# Substitutions in a nanobody against a DUF3219 protein

The target was a DUF3219 domain-containing protein from Bacillaceae.

Target sequence: MKQNLFINDFKIEAEQIMHQFVEKDGRKVNKLTIDFIVSHEDYHDVTTLLYKNNFDVKVPDSNLSFQAKISNYATSITNLYEENSKGTFHLELQEM

Starting nanobody, numbered sequentially rather than by an antibody scheme: EVQLVESGGGLVQAGGSLRLSCVASGITGFILIDAWYRQPPGNERDWVATIFDGRTKYADSVKGRFTVSRDNAKNTLYLQMNSLEPEDTATYYCWDKILEIWGQGTLVTVSS

Computed backbone of the complex, before any changes:
């Protein structure tokens, strides 16, 4: 089931969003695990976004809003600028 | 756990060349390792080179001698170092800006 999320007002249509609470310094914080498709056209914008490393995260369908850092990521894209390429991003965001 | 591991350091005479590698492990896909830094003995860690969005940038002290490149299929960042000078002696580290993690470092010693 695809869901929308926003990272610093950048819209992402996720193939999968998993939400959980994790413990950080004795308190429960939000964690999102997100898989999404990135095309050649969007790749520059996505990588530029991710380089900021401090993120306002909103998932409207789940009424989630929090500030996060990236705790893990991976991509399947081997050539950043090849036309017609598409790839997946796996992104883990943990509330600060 | 994602780890960055540098290799290829060693002892080399001035004017020589070395190729450093930085490999990401502990991950199923590819990450975008994007920079080299170095720490000369007794000094702070200094920026050397960055590869971002298909573009490269270099510190003035290494321009024309060092080349950064990335092979995403091998999850590897490279630094080709040519025309090495004693002032290039340092521990070299790779950096992933997205995860904000450092590699373990590889020592390069350039003798005169």
């Amino acid at each position: 089931m695809k869901q929308n999320l926003f990272i610093n007002d950048f819209k992402i249509e996720a193939e999968q969003i998993m939400h959980q609470f994790v413990e950080k310094d004795g308190r429960k914080v939000n964690k999102l695990t997100i898989d999404f498709i990135v095309s050649h056209e969007d790749y520059h914008d996505v990588t530029t976004l991710l380089y900021k490393n401090n993120f306002d995260v909103k998932v409207p369908d789940s009424n989630l809003s929090f500030q996060a850092k990236i705790s893990n990521y991976a991509t399947s894209i081997t050539n950043l600028y090849e036309e017609n390429s598409k790839g997946t991003f796996h992104l883990e965001l943990q509330e600060m | 756990e994602v780890q960055l591991v540098e290799s290829g350091g060693g002892l080399v005479q001035a004017g020589g060349s070395l190729r450093l590698s930085c490999v990401a492990s502990g991950i199923t896909g590819f990450i975008l390792i994007d920079a080299w830094y170095r720490q000369p003995p007794g000094n702070e860690r200094d920026w050397v080179a960055t590869i971002f969005d298909g573009r490269t940038k270099y510190a003035d002290s290494v321009k024309g001698r060092f080349t950064v490149s990335r092979d995403n299929a091998k999850n590897t960042l490279y630094l080709q170092m040519n025309s090495l000078e004693p002032e290039d002696t340092a521990t070299y580290y790779c950096w992933d800006k997205i995860l904000e993690i450092w590699g373990q470092g590889t020592l390069v010693t350039v003798s005169s």

All structures and outcomes here are computed predictions, and none was measured in the lab.

## 1. F52Q + L99I

The first candidate changed two binder residues: F52 in CDR2, which rested against target Y51, and L99 in CDR3, which touched target N72 and Y73. The binder bearing F52Q + L99I was predicted to outperform the starting design and became the current lead.

Q52 stayed against Y51, while I99 spread across target I70, S71, N72 and Y73. Binder F30 also reached target I77, and binder D53 gained a hydrogen bond to target T47, though binder D34 lost its bond to Y51. Branched isoleucine may fit the target strand better, but this comparison could not divide the credit.

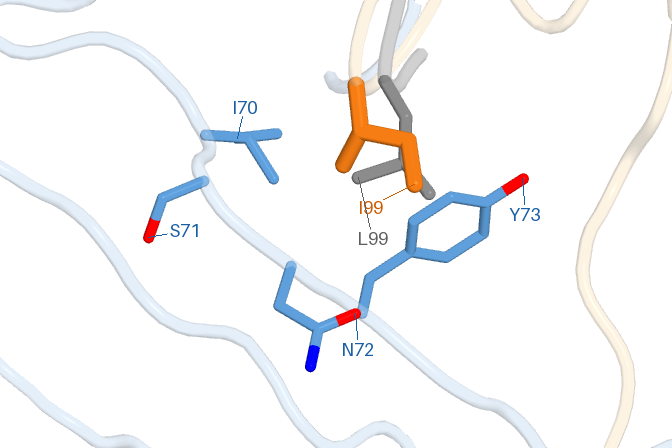
L99I beside target I70, S71, N72 and Y73, with the old side chain gray, the new one orange and target residues blue. The close-ups each come from a single predicted structure, whose polar contacts are dashed; a bond that most other predictions lack is treated as absent in the text.

## 2. D53S

In CDR2, binder D53 leaned on target H44 and hydrogen-bonded to T47. The binder with D53S roughly matched the current lead in predicted binding, and the substitution was not kept.

Serine hydrogen-bonded to target T47 and T48, and binder L32 gained a backbone bond to target Y51. These polar contacts may have made up for leaving H44, suggesting that a negative charge was not essential here.

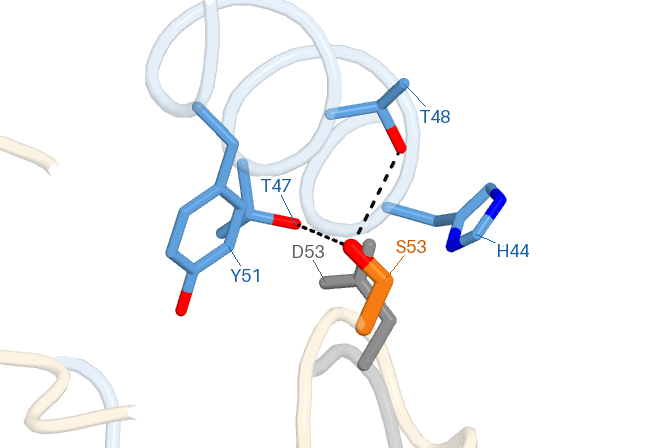
D53S with target H44, T47, T48 and Y51.

## 3. L32E + D53T

Binder L32, in CDR1, lay against target T47 and Y73, with a backbone hydrogen bond to Y73. Binder D53 contacted target H44 and T47. Taken together, L32E + D53T appeared to strongly disfavor binding in the model, and both were dropped.

No reliable binding pose emerged. Burying a charge where leucine had met an aromatic ring would plausibly be costly, although D53T may have contributed.

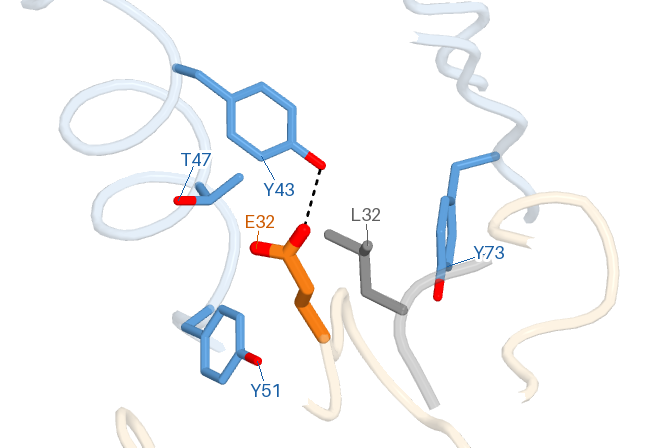
L32E with target Y43, T47, Y51 and Y73.

## 4. D53G

This candidate removed the binder side chain that met target H44 and T47. The binder bearing D53G was predicted to underperform the current lead, so D53 stayed.

Glycine only grazed target Y81, and binder F30 lost contact with target I77. Unlike serine, glycine has no side chain to hydrogen-bond to the target helix, which probably explains their different outcomes.

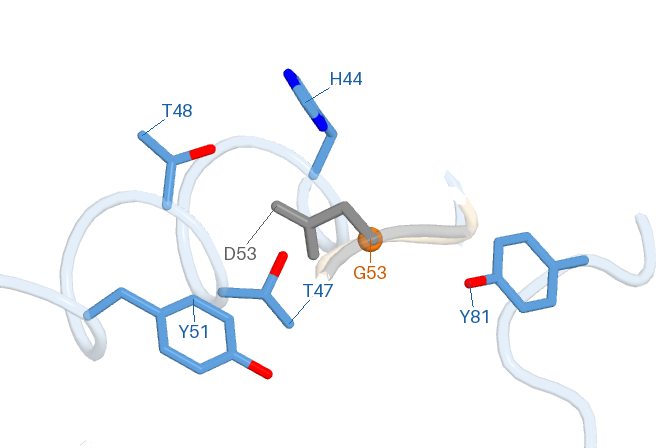
D53G with target H44, T47, T48, Y51 and Y81.

## 5. I27A

Binder I27, in CDR1, had touched target A74 at the start but had no consistent partner in the current lead. The binder with I27A was predicted to outbind that lead and replaced it.

Alanine made no lasting contact either. Binder D53 gained a backbone hydrogen bond to target Y81, while binder F30 lost target I77. The loops may have settled differently, but the contacts did not clearly explain the gain.

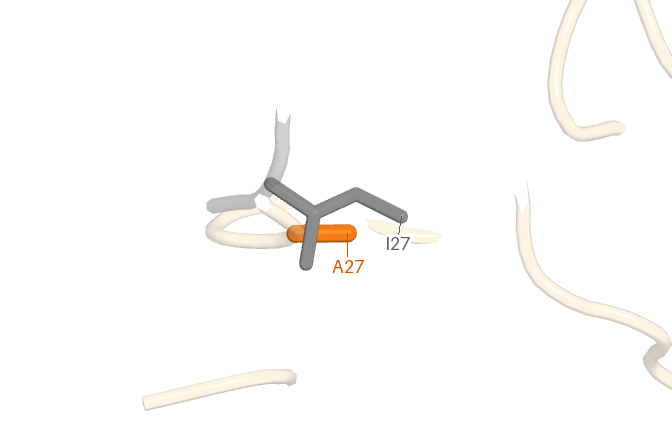
I27A, with no target residue near enough to be drawn.

## 6. G29N + D53E

Binder G29, in CDR1, brushed target A74 and T75. Binder D53 now hydrogen-bonded to target H44 and T47 and, through its backbone, to Y81. As a pair, G29N + D53E appeared to weaken predicted binding greatly, and the candidate was discarded.

N29 made the same faint contacts, while E53 kept those hydrogen bonds and added packing against H44, so the contacts left the drop unexplained. One possibility is that the CDR1 loop needed a backbone shape that glycine adopts most easily.

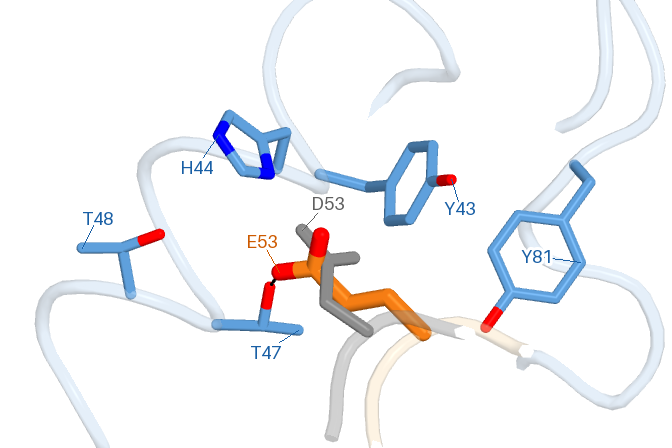
D53E with target Y43, H44, T47, T48 and Y81.

## 7. D53E + G54M

Both substitutions fell in CDR2, where D53 bonded to target H44, T47 and Y81, and G54 only skimmed Y81. The binder bearing D53E + G54M outperformed the current lead in the predictions, and both were carried forward.

E53 hydrogen-bonded to and packed against both H44 and T47, and M54 settled against Y81. Glutamate has extra reach, and methionine's flexible, nonpolar chain suits an aromatic ring. Neither was tried alone, but the result cast suspicion on G29N in the previous candidate.

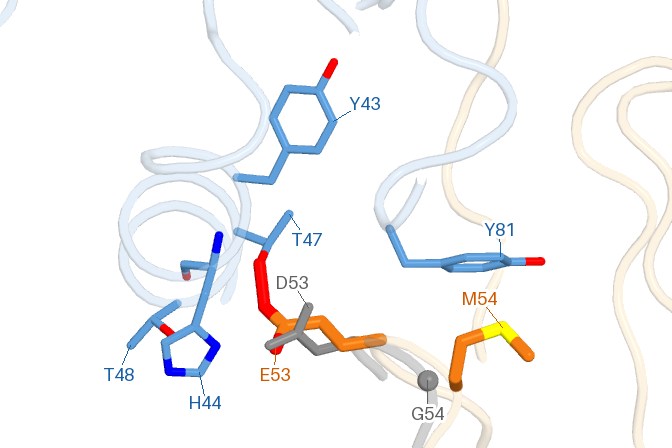
D53E + G54M with target Y43, H44, T47, T48 and Y81.

## 8. D34T

Binder D34, in CDR1, made only glancing contact with target Y51. Taken on its own, D34T appeared to strongly disfavor binding in the model and was not kept.

Threonine found no regular target partner, and binder F30 lost contact with target S76. Such small changes hardly account for so large a drop. Aspartate may have supported the binder's local shape in a way that branched, neutral threonine could not.

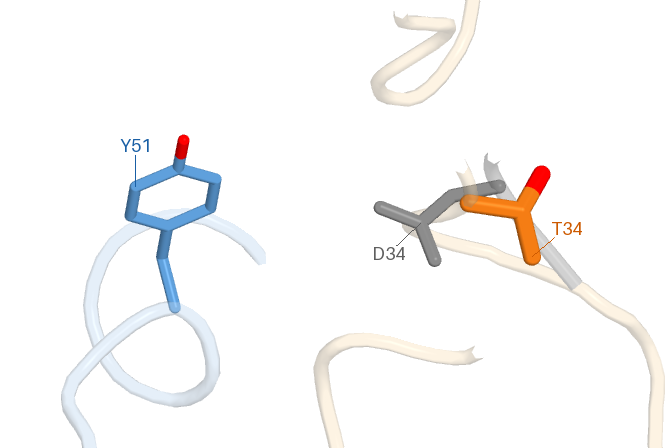
D34T beside target Y51.

## 9. Q52F

This candidate restored the original phenylalanine in CDR2, where binder Q52 rested on target Y51. The binder with Q52F was predicted to fall far short of the current lead, so Q52 remained.

F52 still touched Y51, and binder D34 now packed against that ring too, but binder E53 lost its packing on target T47. The bulkier phenylalanine may have disturbed its neighbor's fit. This reversal isolated a preference for glutamine, at least alongside E53 and M54.

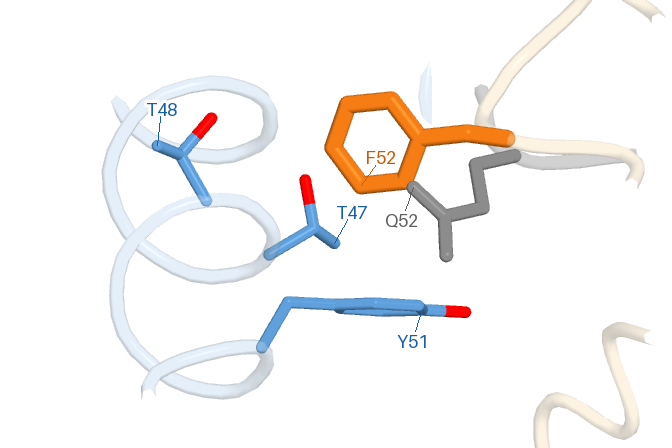
Q52F with target T47, T48 and Y51.

## 10. I31V + L32M

In CDR1, binder I31 and L32 both pressed against target Y73, and L32 added a backbone hydrogen bond to it. Together, I31V + L32M appeared to be highly unfavorable for predicted binding, and neither was retained.

The model could not place the binder with confidence. Both new residues were still hydrophobic, which suggests that exact shape mattered around Y73, though either substitution could have been responsible.

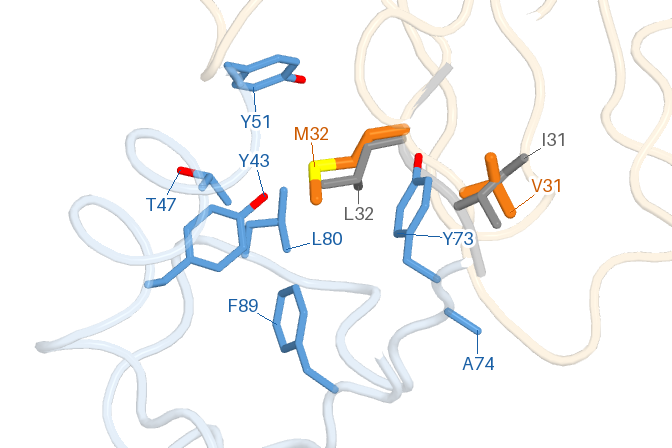
I31V + L32M with target residues including Y43, T47, Y51 and Y73.

## 11. L32W + K97I

Binder L32 contacted target Y73, while K97, in CDR3, lay along target Y51 and hydrogen-bonded to target N53. The binder bearing L32W + K97I was predicted to underperform the current lead by a wide margin and was set aside.

Its pose was too uncertain to assign contacts. Tryptophan may have been too large for the space, and isoleucine cannot form lysine's side-chain hydrogen bond, but the two effects could not be separated.

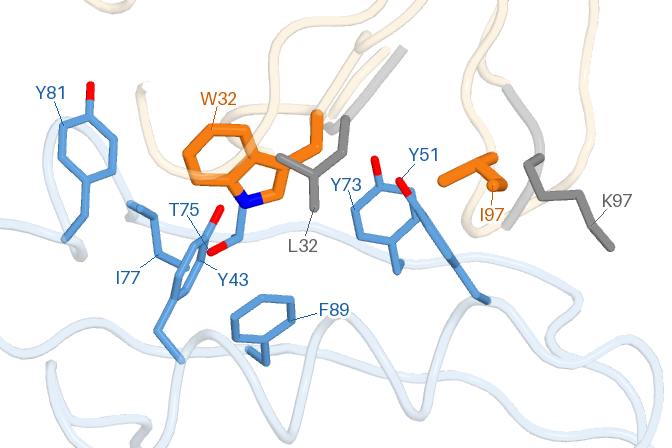
L32W + K97I with target residues including Y43, Y51, Y73 and Y81.

## 12. I99V

Binder I99, in CDR3, spanned target I70, S71, N72 and Y73. The binder with I99V was expected to bind less well than the current lead, so isoleucine stayed.

Valine, one carbon smaller, no longer reached S71, and the binder's framework residue N72 lost contact with target T78. Leucine had also missed S71, so isoleucine's combination of length and branching seemed to cover this strand best.

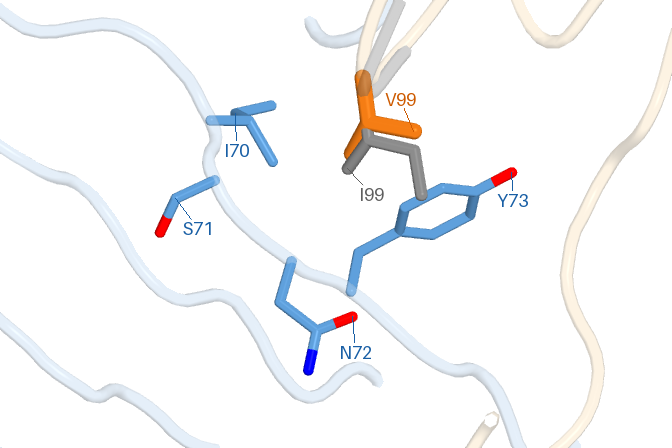
I99V beside target I70, S71, N72 and Y73.

## 13. F30I

In CDR1, binder F30 formed a backbone-to-backbone hydrogen bond with target T75 and touched T75, S76 and T78. Taken on its own, F30I appeared to favor binding in the model, and this candidate became the current lead.

I30 kept the same contacts, so they did not explain the gain. Isoleucine favors extended backbones and may have steadied the pairing with the target strand.

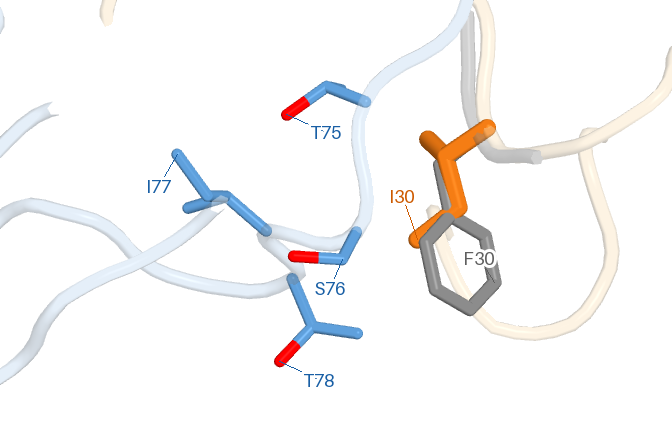
F30I with target T75, S76, I77 and T78.

## 14. G29L + E53K

Binder G29 lightly touched target A74 and T75, while binder E53 engaged target H44, T47 and Y81. The binder bearing G29L + E53K fared far worse than the current lead in the predictions and was dropped.

No dependable pose was found. Lysine reversed the charge and cannot accept hydrogen bonds as glutamate's side chain does, while leucine may have strained the CDR1 loop. Either could have caused the loss.

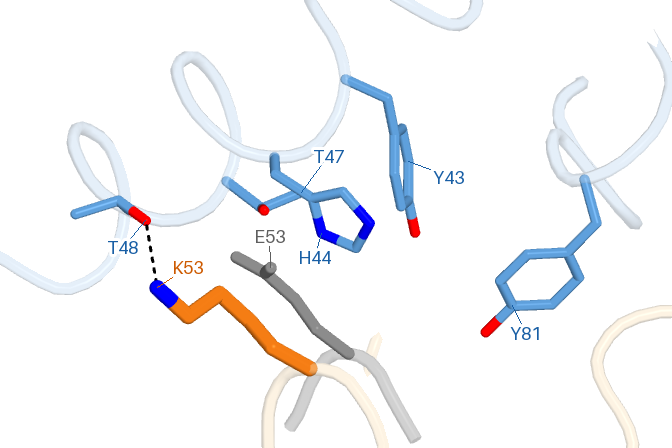
E53K with target Y43, H44, T47, T48 and Y81.

## 15. I98T

Binder I98, in CDR3, nestled among target L50, Y51, I70 and Y73. The binder with I98T was predicted to underperform the current lead, and I98 was retained.

Threonine gained a hydrogen bond to the L50 backbone and still touched L50, I70 and Y73, but lost Y51. In this largely nonpolar patch, the new bond apparently did not repay the lost hydrophobic packing.

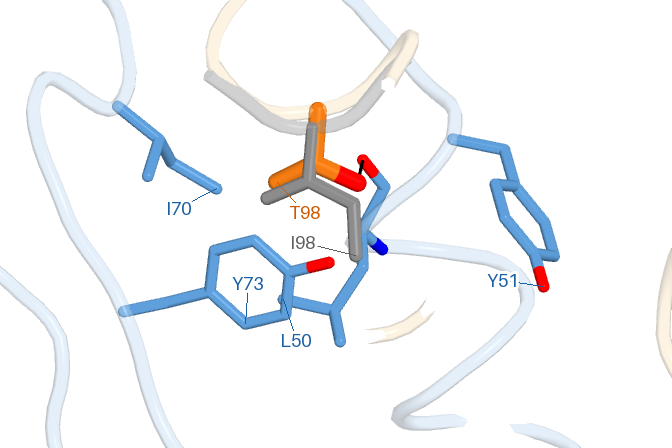
I98T among target L50, Y51, I70 and Y73.

## 16. D96H

Binder D96, in CDR3, sat against target Y73 and hydrogen-bonded to it. By itself, D96H appeared to weaken predicted binding sharply and was not adopted.

The binder could not be reliably positioned. A compact carboxylate is a good partner for a tyrosine hydroxyl, and the larger histidine ring probably could not reproduce that geometry.

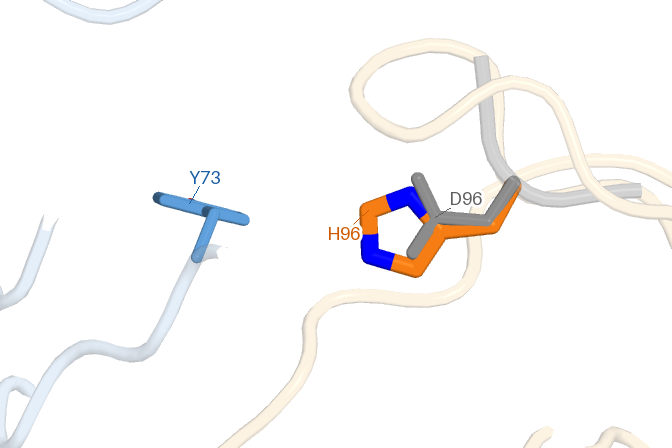
D96H beside target Y73.

## The final design

The best design was candidate 13, carrying I27A + F30I + F52Q + D53E + G54M + L99I. It was predicted to bind far better than the starting nanobody, and its interface was modelled with confidence.

Final sequence: EVQLVESGGGLVQAGGSLRLSCVASGATGIILIDAWYRQPPGNERDWVATIQEMRTKYADSVKGRFTVSRDNAKNTLYLQMNSLEPEDTATYYCWDKIIEIWGQGTLVTVSS

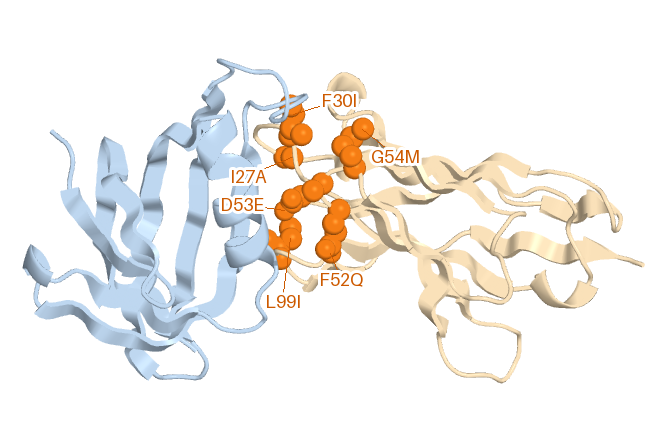
The final complex, with the target pale blue, the binder pale orange and side chains that differ from the start as orange spheres.

## What this target wants from a binder

The predictions favored closely fitted hydrophobic side chains around target Y73: binder I31 and L32 from CDR1, I98 reaching toward target L50 and Y51, and I99 along the strand. Binder I30 extended that surface and paired its backbone with target T75. Polar contacts completed the patch, with binder D96 bonding to target Y73, K97 bonding to target N53, and E100 forming a salt bridge with target K69.

In CDR2, the predictions favored glutamine at 52 against target Y51 and a hydrogen-bonding side chain at 53 facing the target helix. The best combination tried paired E53 with M54, which rested on target Y81. Away from the close contacts, they preferred alanine at binder position 27 and aspartate at 34.

The substitutions to avoid, by these predictions, were threonine at 34 or 98, phenylalanine at 52, glycine at 53, histidine at 96 and valine at 99. Every candidate that replaced binder G29 or L32 also fared far worse. Each carried a second substitution, so keeping those two residues is a precaution rather than an established requirement.